Interviewer: The surface this binder covers is mostly helical, a mix of nonpolar and charged side chains with a loop near the chain's end beside it. It belongs to a cytoplasmic protein from the Telluria group, and our sequence may be just one domain of it.

The target is: MKTEVAQELSNQLSDILGQLDNSVRLVMENCKEEEFHSFREGIGKVMGALVLDVMEPLYATNPEVKPADYA

The starting design, a 94-residue minibinder, is: MKKKTKEELEKEIRETRKKFLKVVEQLLEVIEENGDEPLAKLLKEAAEKDNYIIVVAIYYVAEEIYEVSEDIGKKLNAYGFRLKELRKELKKAQ

In silico complex, binder last:
């Protein structure tokens, strides 16, 4: 993978992760506890898989594009 | 109507971060008790870098696999969202 492509993927994936977190916040602040619990559970599976199965492998093979404030 | 000063915001950030990190320690204990060294390392690194979104994602991974209290997840969400807002306000105050 070219570094330019890896950098663009890192940017897109970081943005996607942030938007998923924003959606959890939206439901937490505006919905019933039961709706929040259900929605957070679903989005949580997506966020966990995104970090562990996509972002971690990307940074393992392209460490130079890993953001400084990433783990 | 009185706006918070830079110093007041910095204090609130420090106090909220301390509460957040105490909850991270609870999560880390569960992960370490289950022997998941890779996940524990990732959590420590994310917490050190103040990447609250990655910390929350690690909670979601651990909750799916291990018995992790839902109270931990709710606290991580609440403190993480508050830190994001406080830091946004701090930038406006500069």
């Amino acid at each position: 993978m070219k570094t330019e492509v890896a950098q663009e993927l890192s940017n897109q994936l970081s943005d996607i992760l942030g938007q998923l977190d924003n959606s959890v916040r939206l439901v937490m602040e505006n919905c019933k506890e039961e709706e929040f619990h259900s929605f957070r559970e679903g989005i949580g599976k997506v966020m966990g898989a995104l970090v562990l199965d996509v972002m971690e492998p990307l940074y393992a093979t392209n460490p130079e594009v890993k953001p400084a404030d990433y783990a | 109507m009185k706006k918070k000063t830079k110093e007041e915001l910095e204090k609130e950030i420090r106090e909220t971060r301390k509460k957040f990190l105490k909850v991270v320690e609870q999560l880390l204990e569960v992960i370490e008790e289950n022997g998941d060294e890779p996940l524990a390392k990732l959590l420590k690194e994310a917490a050190e870098k103040d990447n609250y979104i990655i910390v929350v994602a690690i909670y979601y991974v651990a909750e799916e696999i291990y018995e992790v209290s839902e109270d931990i997840g709710k606290k991580l969400n609440a403190y993480g969202f508050r830190l994001k807002e406080l830091r946004k306000e701090l930038k406006k105050a500069q």

How do they meet?

Designer: Binder helix 3 lies across target G44, M47, G48 and V51. Helix 4 runs past target D21, R25, M28 and R40, while helix 2 and the following loop reach target E56, D69 and A71. All the structures and binding changes here are a computer model's predictions, with nothing measured.

Interviewer: What does F81W, in binder helix 4, do?

Designer: It gives a large predicted gain and is carried forward. Phenylalanine rests against target D21, V24, R25 and M28. Tryptophan keeps those contacts, and its ring NH allows a hydrogen bond to D21. Nearby, target R40 trades its salt bridge with binder E70 for hydrogen bonds to binder N77 and the G73 backbone, so the benefit may extend beyond the ring itself.

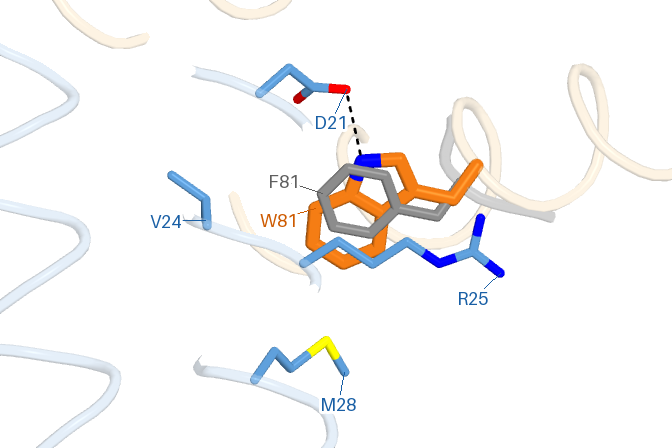
F81W beside target D21, V24, R25 and M28, with the old side chain gray, the new one orange and target residues blue. The close-ups each come from a single predicted structure, whose polar contacts are dashed; some don't hold up in repeat predictions, and the text doesn't count them.

Interviewer: And E45I, in helix 2?

Designer: The predicted effect is strongly negative. Both side chains touch target A71, though binder L39 loses its contact with target L52. The contacts explain little here; perhaps this position prefers a polar side chain to a branched, greasy one.

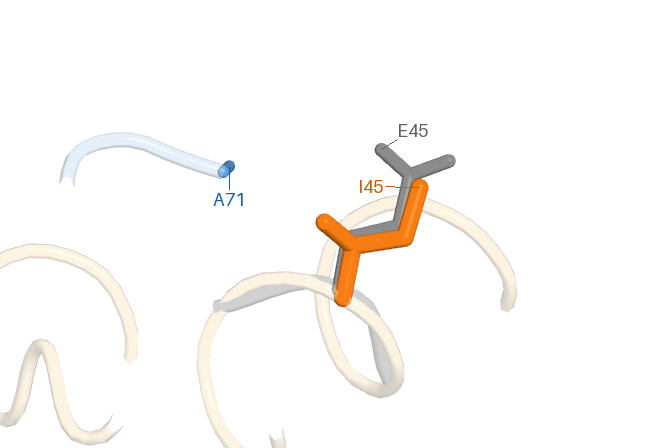
E45I next to target A71.

Interviewer: What about N51Y in the binder's loop, with Y52K and W81D?

Designer: Predicted affinity is far lower, and the binder can't be placed reliably. In the best design so far, N51 hydrogen bonds to the backbone of target D69, while Y52 and W81 both bond to target D21. Aspartate at 81 would remove the ring and bring a negative charge near D21, but no single mutation can be blamed.

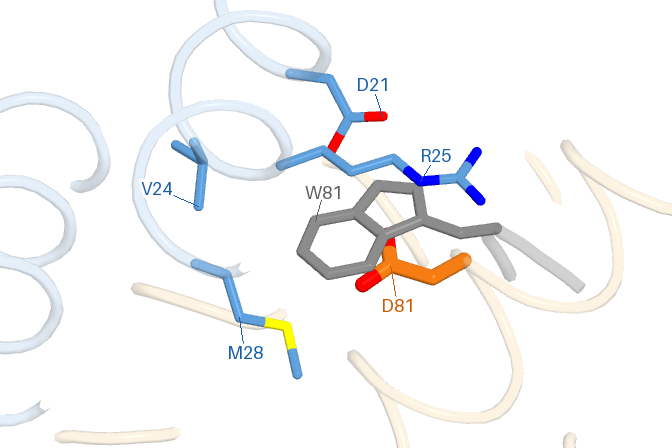
W81D laid onto the earlier design's pose, with target D21, V24, R25 and M28.

Interviewer: How does a design with L42H, Y60W and G73D fare?

Designer: It shows a large predicted loss, with no dependable binding arrangement. Beforehand, binder L42 touches target E56, Y60 lies over target R40, G44 and M47, and the G73 backbone bonds to that same arginine. Larger side chains at 60 and 73 might crowd this area, though that is only an inference.

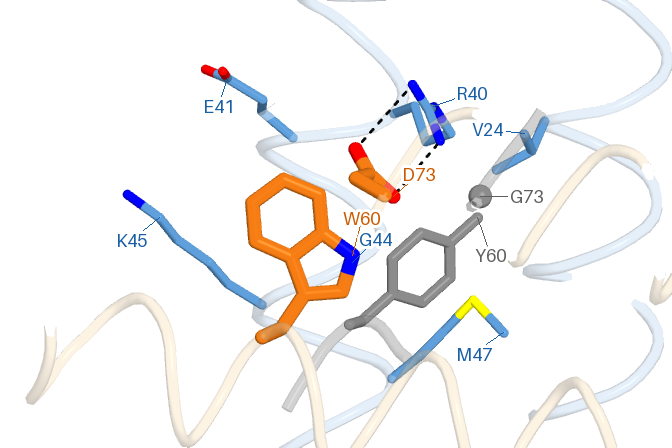
Y60W and G73D near target R40, G44 and M47.

Interviewer: Suppose the mutations are N51S, Y52I and A57T.

Designer: Together they lower predicted affinity sharply. Serine still bonds to the target loop's backbone, and threonine keeps alanine's contacts with target M47 and V51. Isoleucine, however, can't make tyrosine's hydrogen bond to target D21, and binder E45 and K49 lose their hold on the target loop. Any of the mutations could contribute.

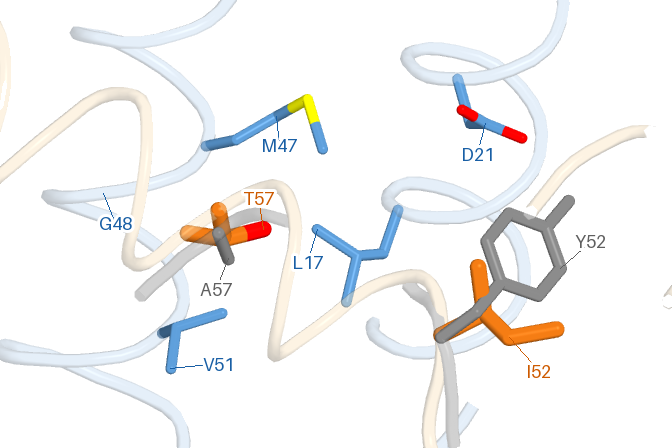
A57T and Y52I among target L17, D21, M47, G48 and V51.

Interviewer: What happens with E85D, in helix 4?

Designer: The predicted effect is positive, making this the best design so far. Glutamate both leans against target R25 and forms a salt bridge with it, whereas aspartate keeps only the bridge. The shorter side chain may pair the charges with less flexibility to give up, but the contacts alone don't show why it helps.

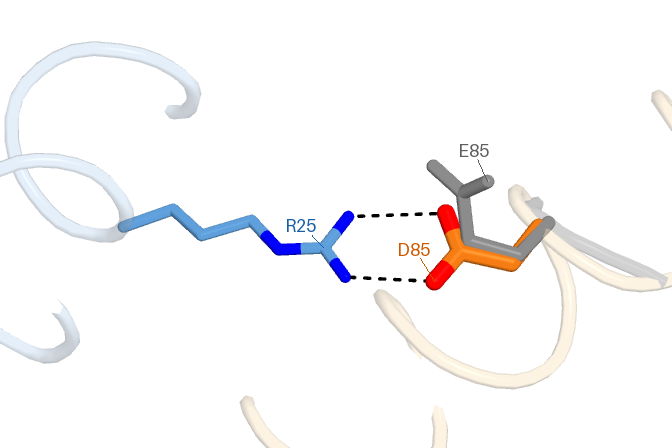
E85D facing target R25.

Interviewer: And E45S and K49R, combined with W81F?

Designer: Predicted affinity is essentially unchanged, so they aren't kept. Serine still touches target A71, and arginine, like lysine, lies against target D69 and A71. Phenylalanine gives up the hydrogen bond to target D21 and the contact with V24. Given the earlier gain from F81W, that is surprising. The other mutations may compensate, or tryptophan's advantage may depend on its surroundings.

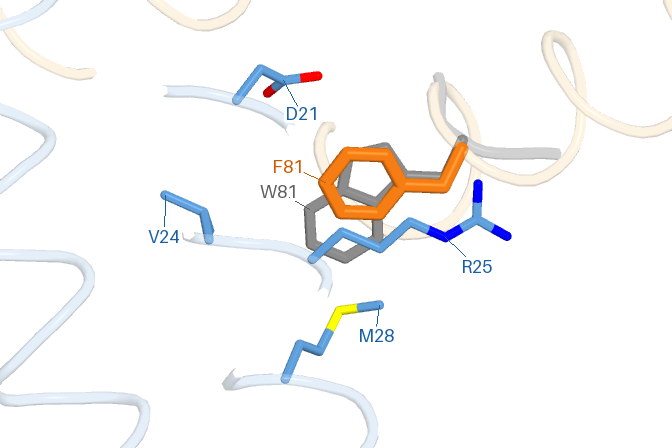
W81F with target D21, V24, R25 and M28.

Interviewer: What does Y60V do in helix 3?

Designer: It brings a large predicted loss. Tyrosine spans target R40, G44 and M47, while valine reaches only G44 and K45. A glycine leaves a shallow hollow on a helix surface, and a broad ring probably covers the one at G44 much better than a short, branched side chain.

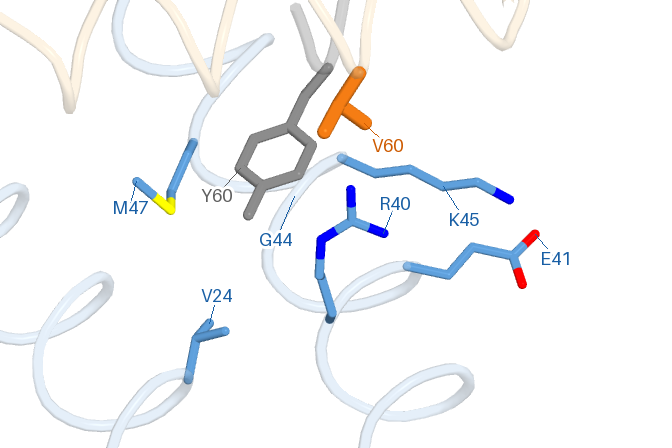
Y60V opposite target R40, G44, K45 and M47.

Interviewer: How about D50G, in the binder's loop?

Designer: The predicted effect is neutral, and D50 stays. Neither residue makes lasting contact with the target, and the loop seems to tolerate losing the charge.

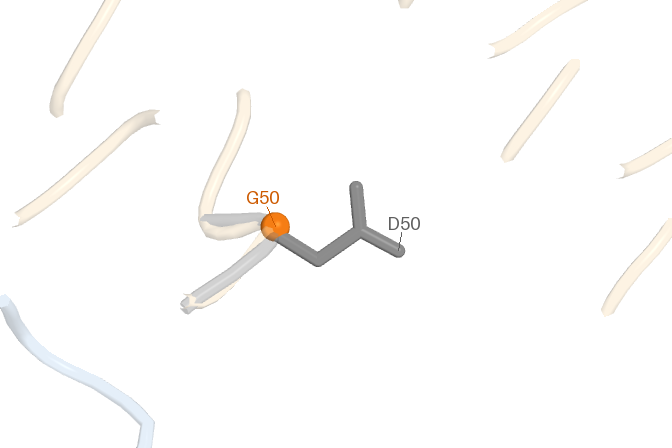
D50G, with no target residue near enough to draw.

Interviewer: What comes of K49R, E70H and G73E together?

Designer: Predicted affinity is much lower. Residue 49 leaves target D69 and A71 and sits near target K66, another positive charge. Histidine loses glutamate's hydrogen bond to target H37. E73 gains a salt bridge to target R40, but that arginine's hydrogen bonds to the binder's backbone and N77 disappear. A new salt bridge doesn't guarantee a better interface, and the separate effects remain unknown.

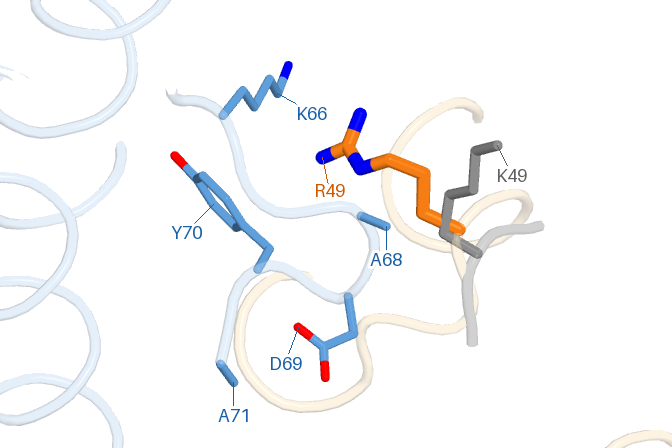
K49R near target K66, D69 and A71.

Interviewer: And I54Q, early in helix 3?

Designer: That has a strongly negative predicted effect. Isoleucine rests against target Y70. Glutamine instead touches target V51 and hydrogen bonds to E56, while binder E45 and K49 lose contacts with the target loop. I infer that a nonpolar residue here helps seat the loop, and the new bond doesn't make up for it.

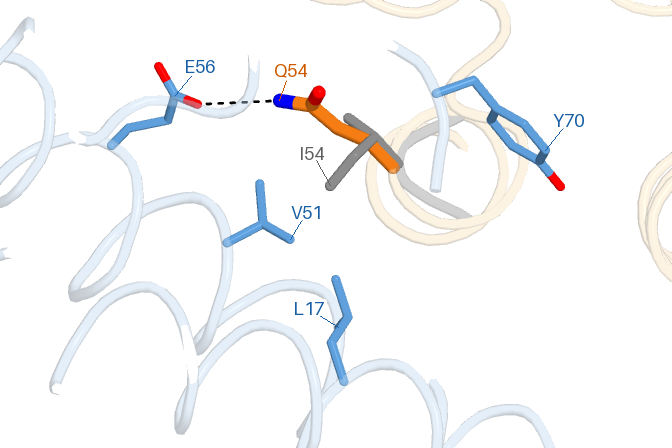
I54Q among target L17, V51, E56 and Y70.

Interviewer: What about E45D in helix 2, with K74I and A78I in helix 4?

Designer: Predicted affinity is higher, and all three join the best design so far. Aspartate keeps the contact with target A71. I74 exchanges lysine's salt bridge to target E33 for contact with F36, and I78 reaches target M28, where alanine had no stable contact. Extra nonpolar burial is a plausible reason, although no mutation is tested alone.

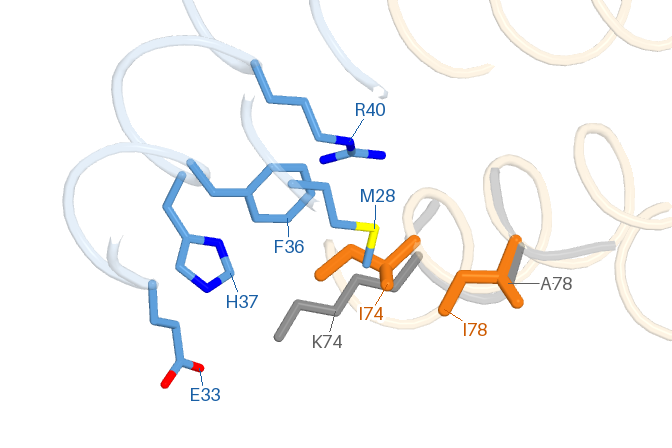
K74I and A78I alongside target M28, E33 and F36.

Interviewer: How does A57K, in helix 3, turn out?

Designer: The predicted loss is large, and the model finds no trustworthy placement for the binder. Alanine sits against target V51 in the middle of the interface. There is probably neither room for lysine nor a partner for its charge.

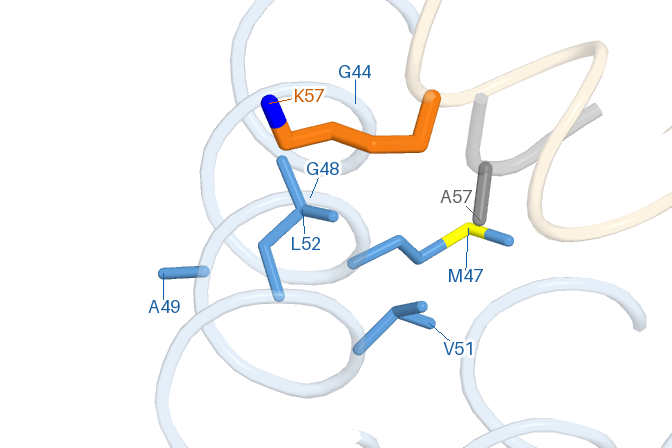
A57K facing target M47, G48, V51 and L52.

Interviewer: E70K reverses a charge in helix 4. What follows?

Designer: Predicted affinity holds about level, so E70 stays. In the best design so far, this glutamate hydrogen bonds to target H37 and again has its salt bridge to R40. Lysine loses both and only grazes R40. Those interactions apparently add little, perhaps because water competes for them.

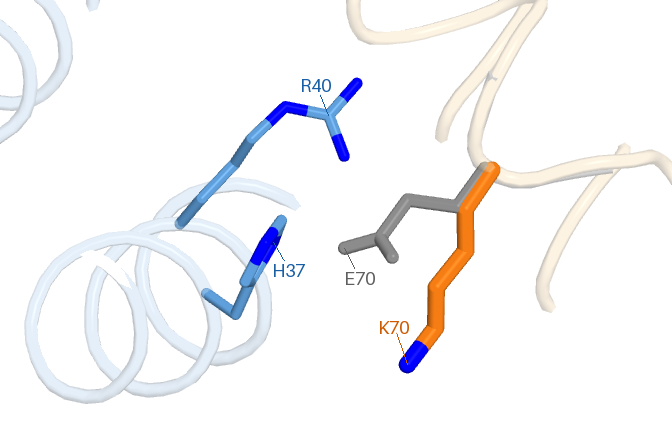
E70K beside target H37 and R40.

Interviewer: And L42E, in helix 2?

Designer: Its predicted effect is heavily negative. Leucine lies against target E56, so glutamate puts two negative charges together, and repulsion is the likely cause. The binder also loses K49's contact with target A71 and N51's hydrogen bond to the backbone of target Y70.

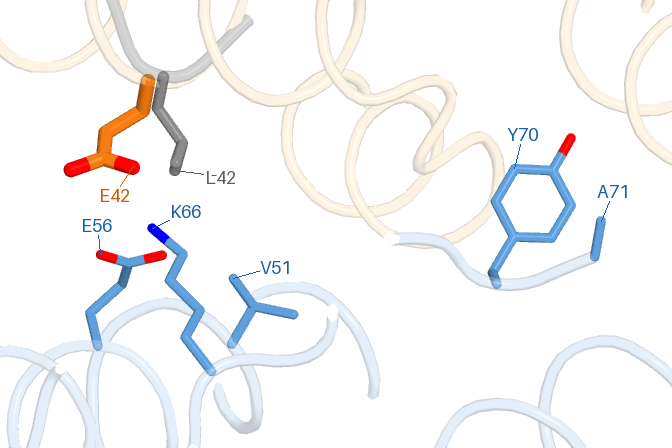
L42E near target E56, Y70 and A71.

Interviewer: What does W81R do?

Designer: It lowers predicted affinity. Arginine keeps contact with target R25, a like charge, but loses tryptophan's contacts with D21, V24 and M28. Binder I78 also comes away from M28, and G73 and N77 lose their hydrogen bonds to target R40. With phenylalanine tolerated in one combination, this patch appears to favor an aromatic ring over a charge.

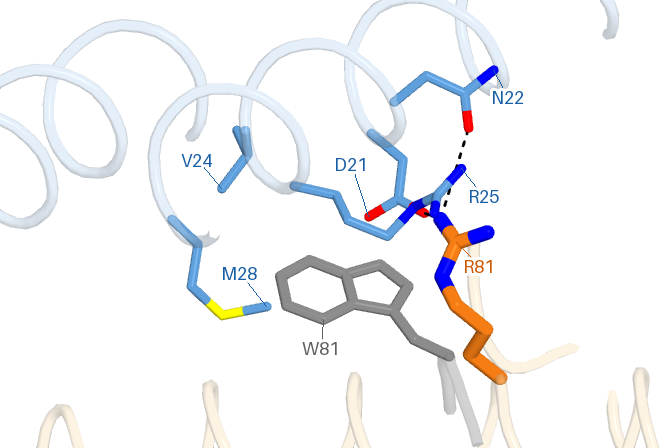
W81R with target D21, N22, V24, R25 and M28.

Interviewer: How about I54N, A57M and Y59F, all in helix 3?

Designer: The design suffers a large predicted loss. Asparagine swaps isoleucine's contact with target Y70 for a hydrogen bond to the D69 backbone. Methionine still touches target V51, and either ring at 59 only brushes target R40. Binder helix 2 loses contacts with target E56 and A71. Polarity at 54 or bulk at 57 would fit the earlier results, but they can't be separated here.

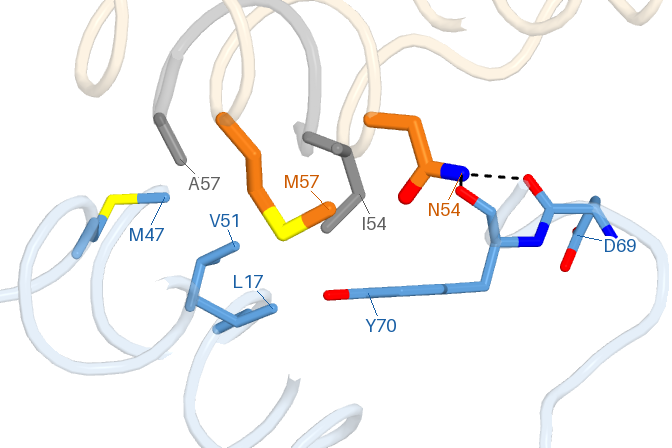
A57M and I54N among target L17, M47, V51, D69 and Y70.

Interviewer: Which design is best overall?

Designer: The one carrying E45D, K74I, A78I, F81W and E85D. Its predicted affinity is far higher than the starting design's, and its interface is modelled with confidence.

Its sequence is: MKKKTKEELEKEIRETRKKFLKVVEQLLEVIEENGDEPLAKLLKDAAEKDNYIIVVAIYYVAEEIYEVSEDIGIKLNIYGWRLKDLRKELKKAQ

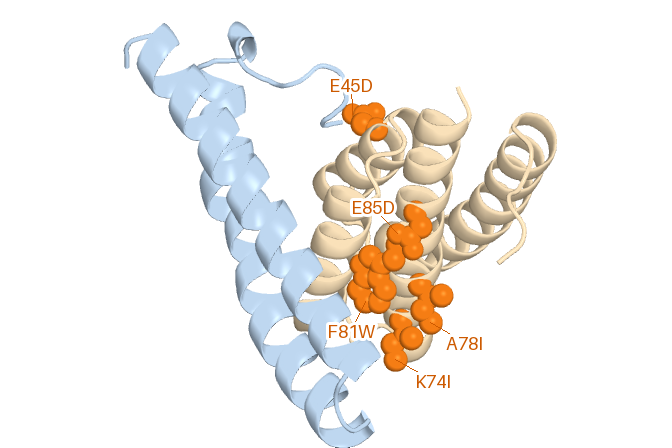
The whole final complex, with the target pale blue, the binder pale orange and side chains that differ from the start as orange spheres.

Interviewer: So what does this target want from a binder?

Designer: The predictions favor aromatic anchors: tryptophan at binder position 81, covering target V24, R25 and M28 and bonding to D21, and tyrosine at 60, over target R40, G44 and M47. They favor a small alanine at 57 against target V51, isoleucine at 54 against target Y70, and uncharged leucine at 42 beside target E56. Aspartate suits 85, opposite target R25. Isoleucines at 74 and 78, meeting target F36 and M28, are favored as a set with aspartate at 45, while positions 50 and 70 look more forgiving.

The predictions argue against putting a charge at 57 or 81, an acid at 42, a polar residue at 54 or isoleucine at 45, and against trading the ring at 60 for a short side chain.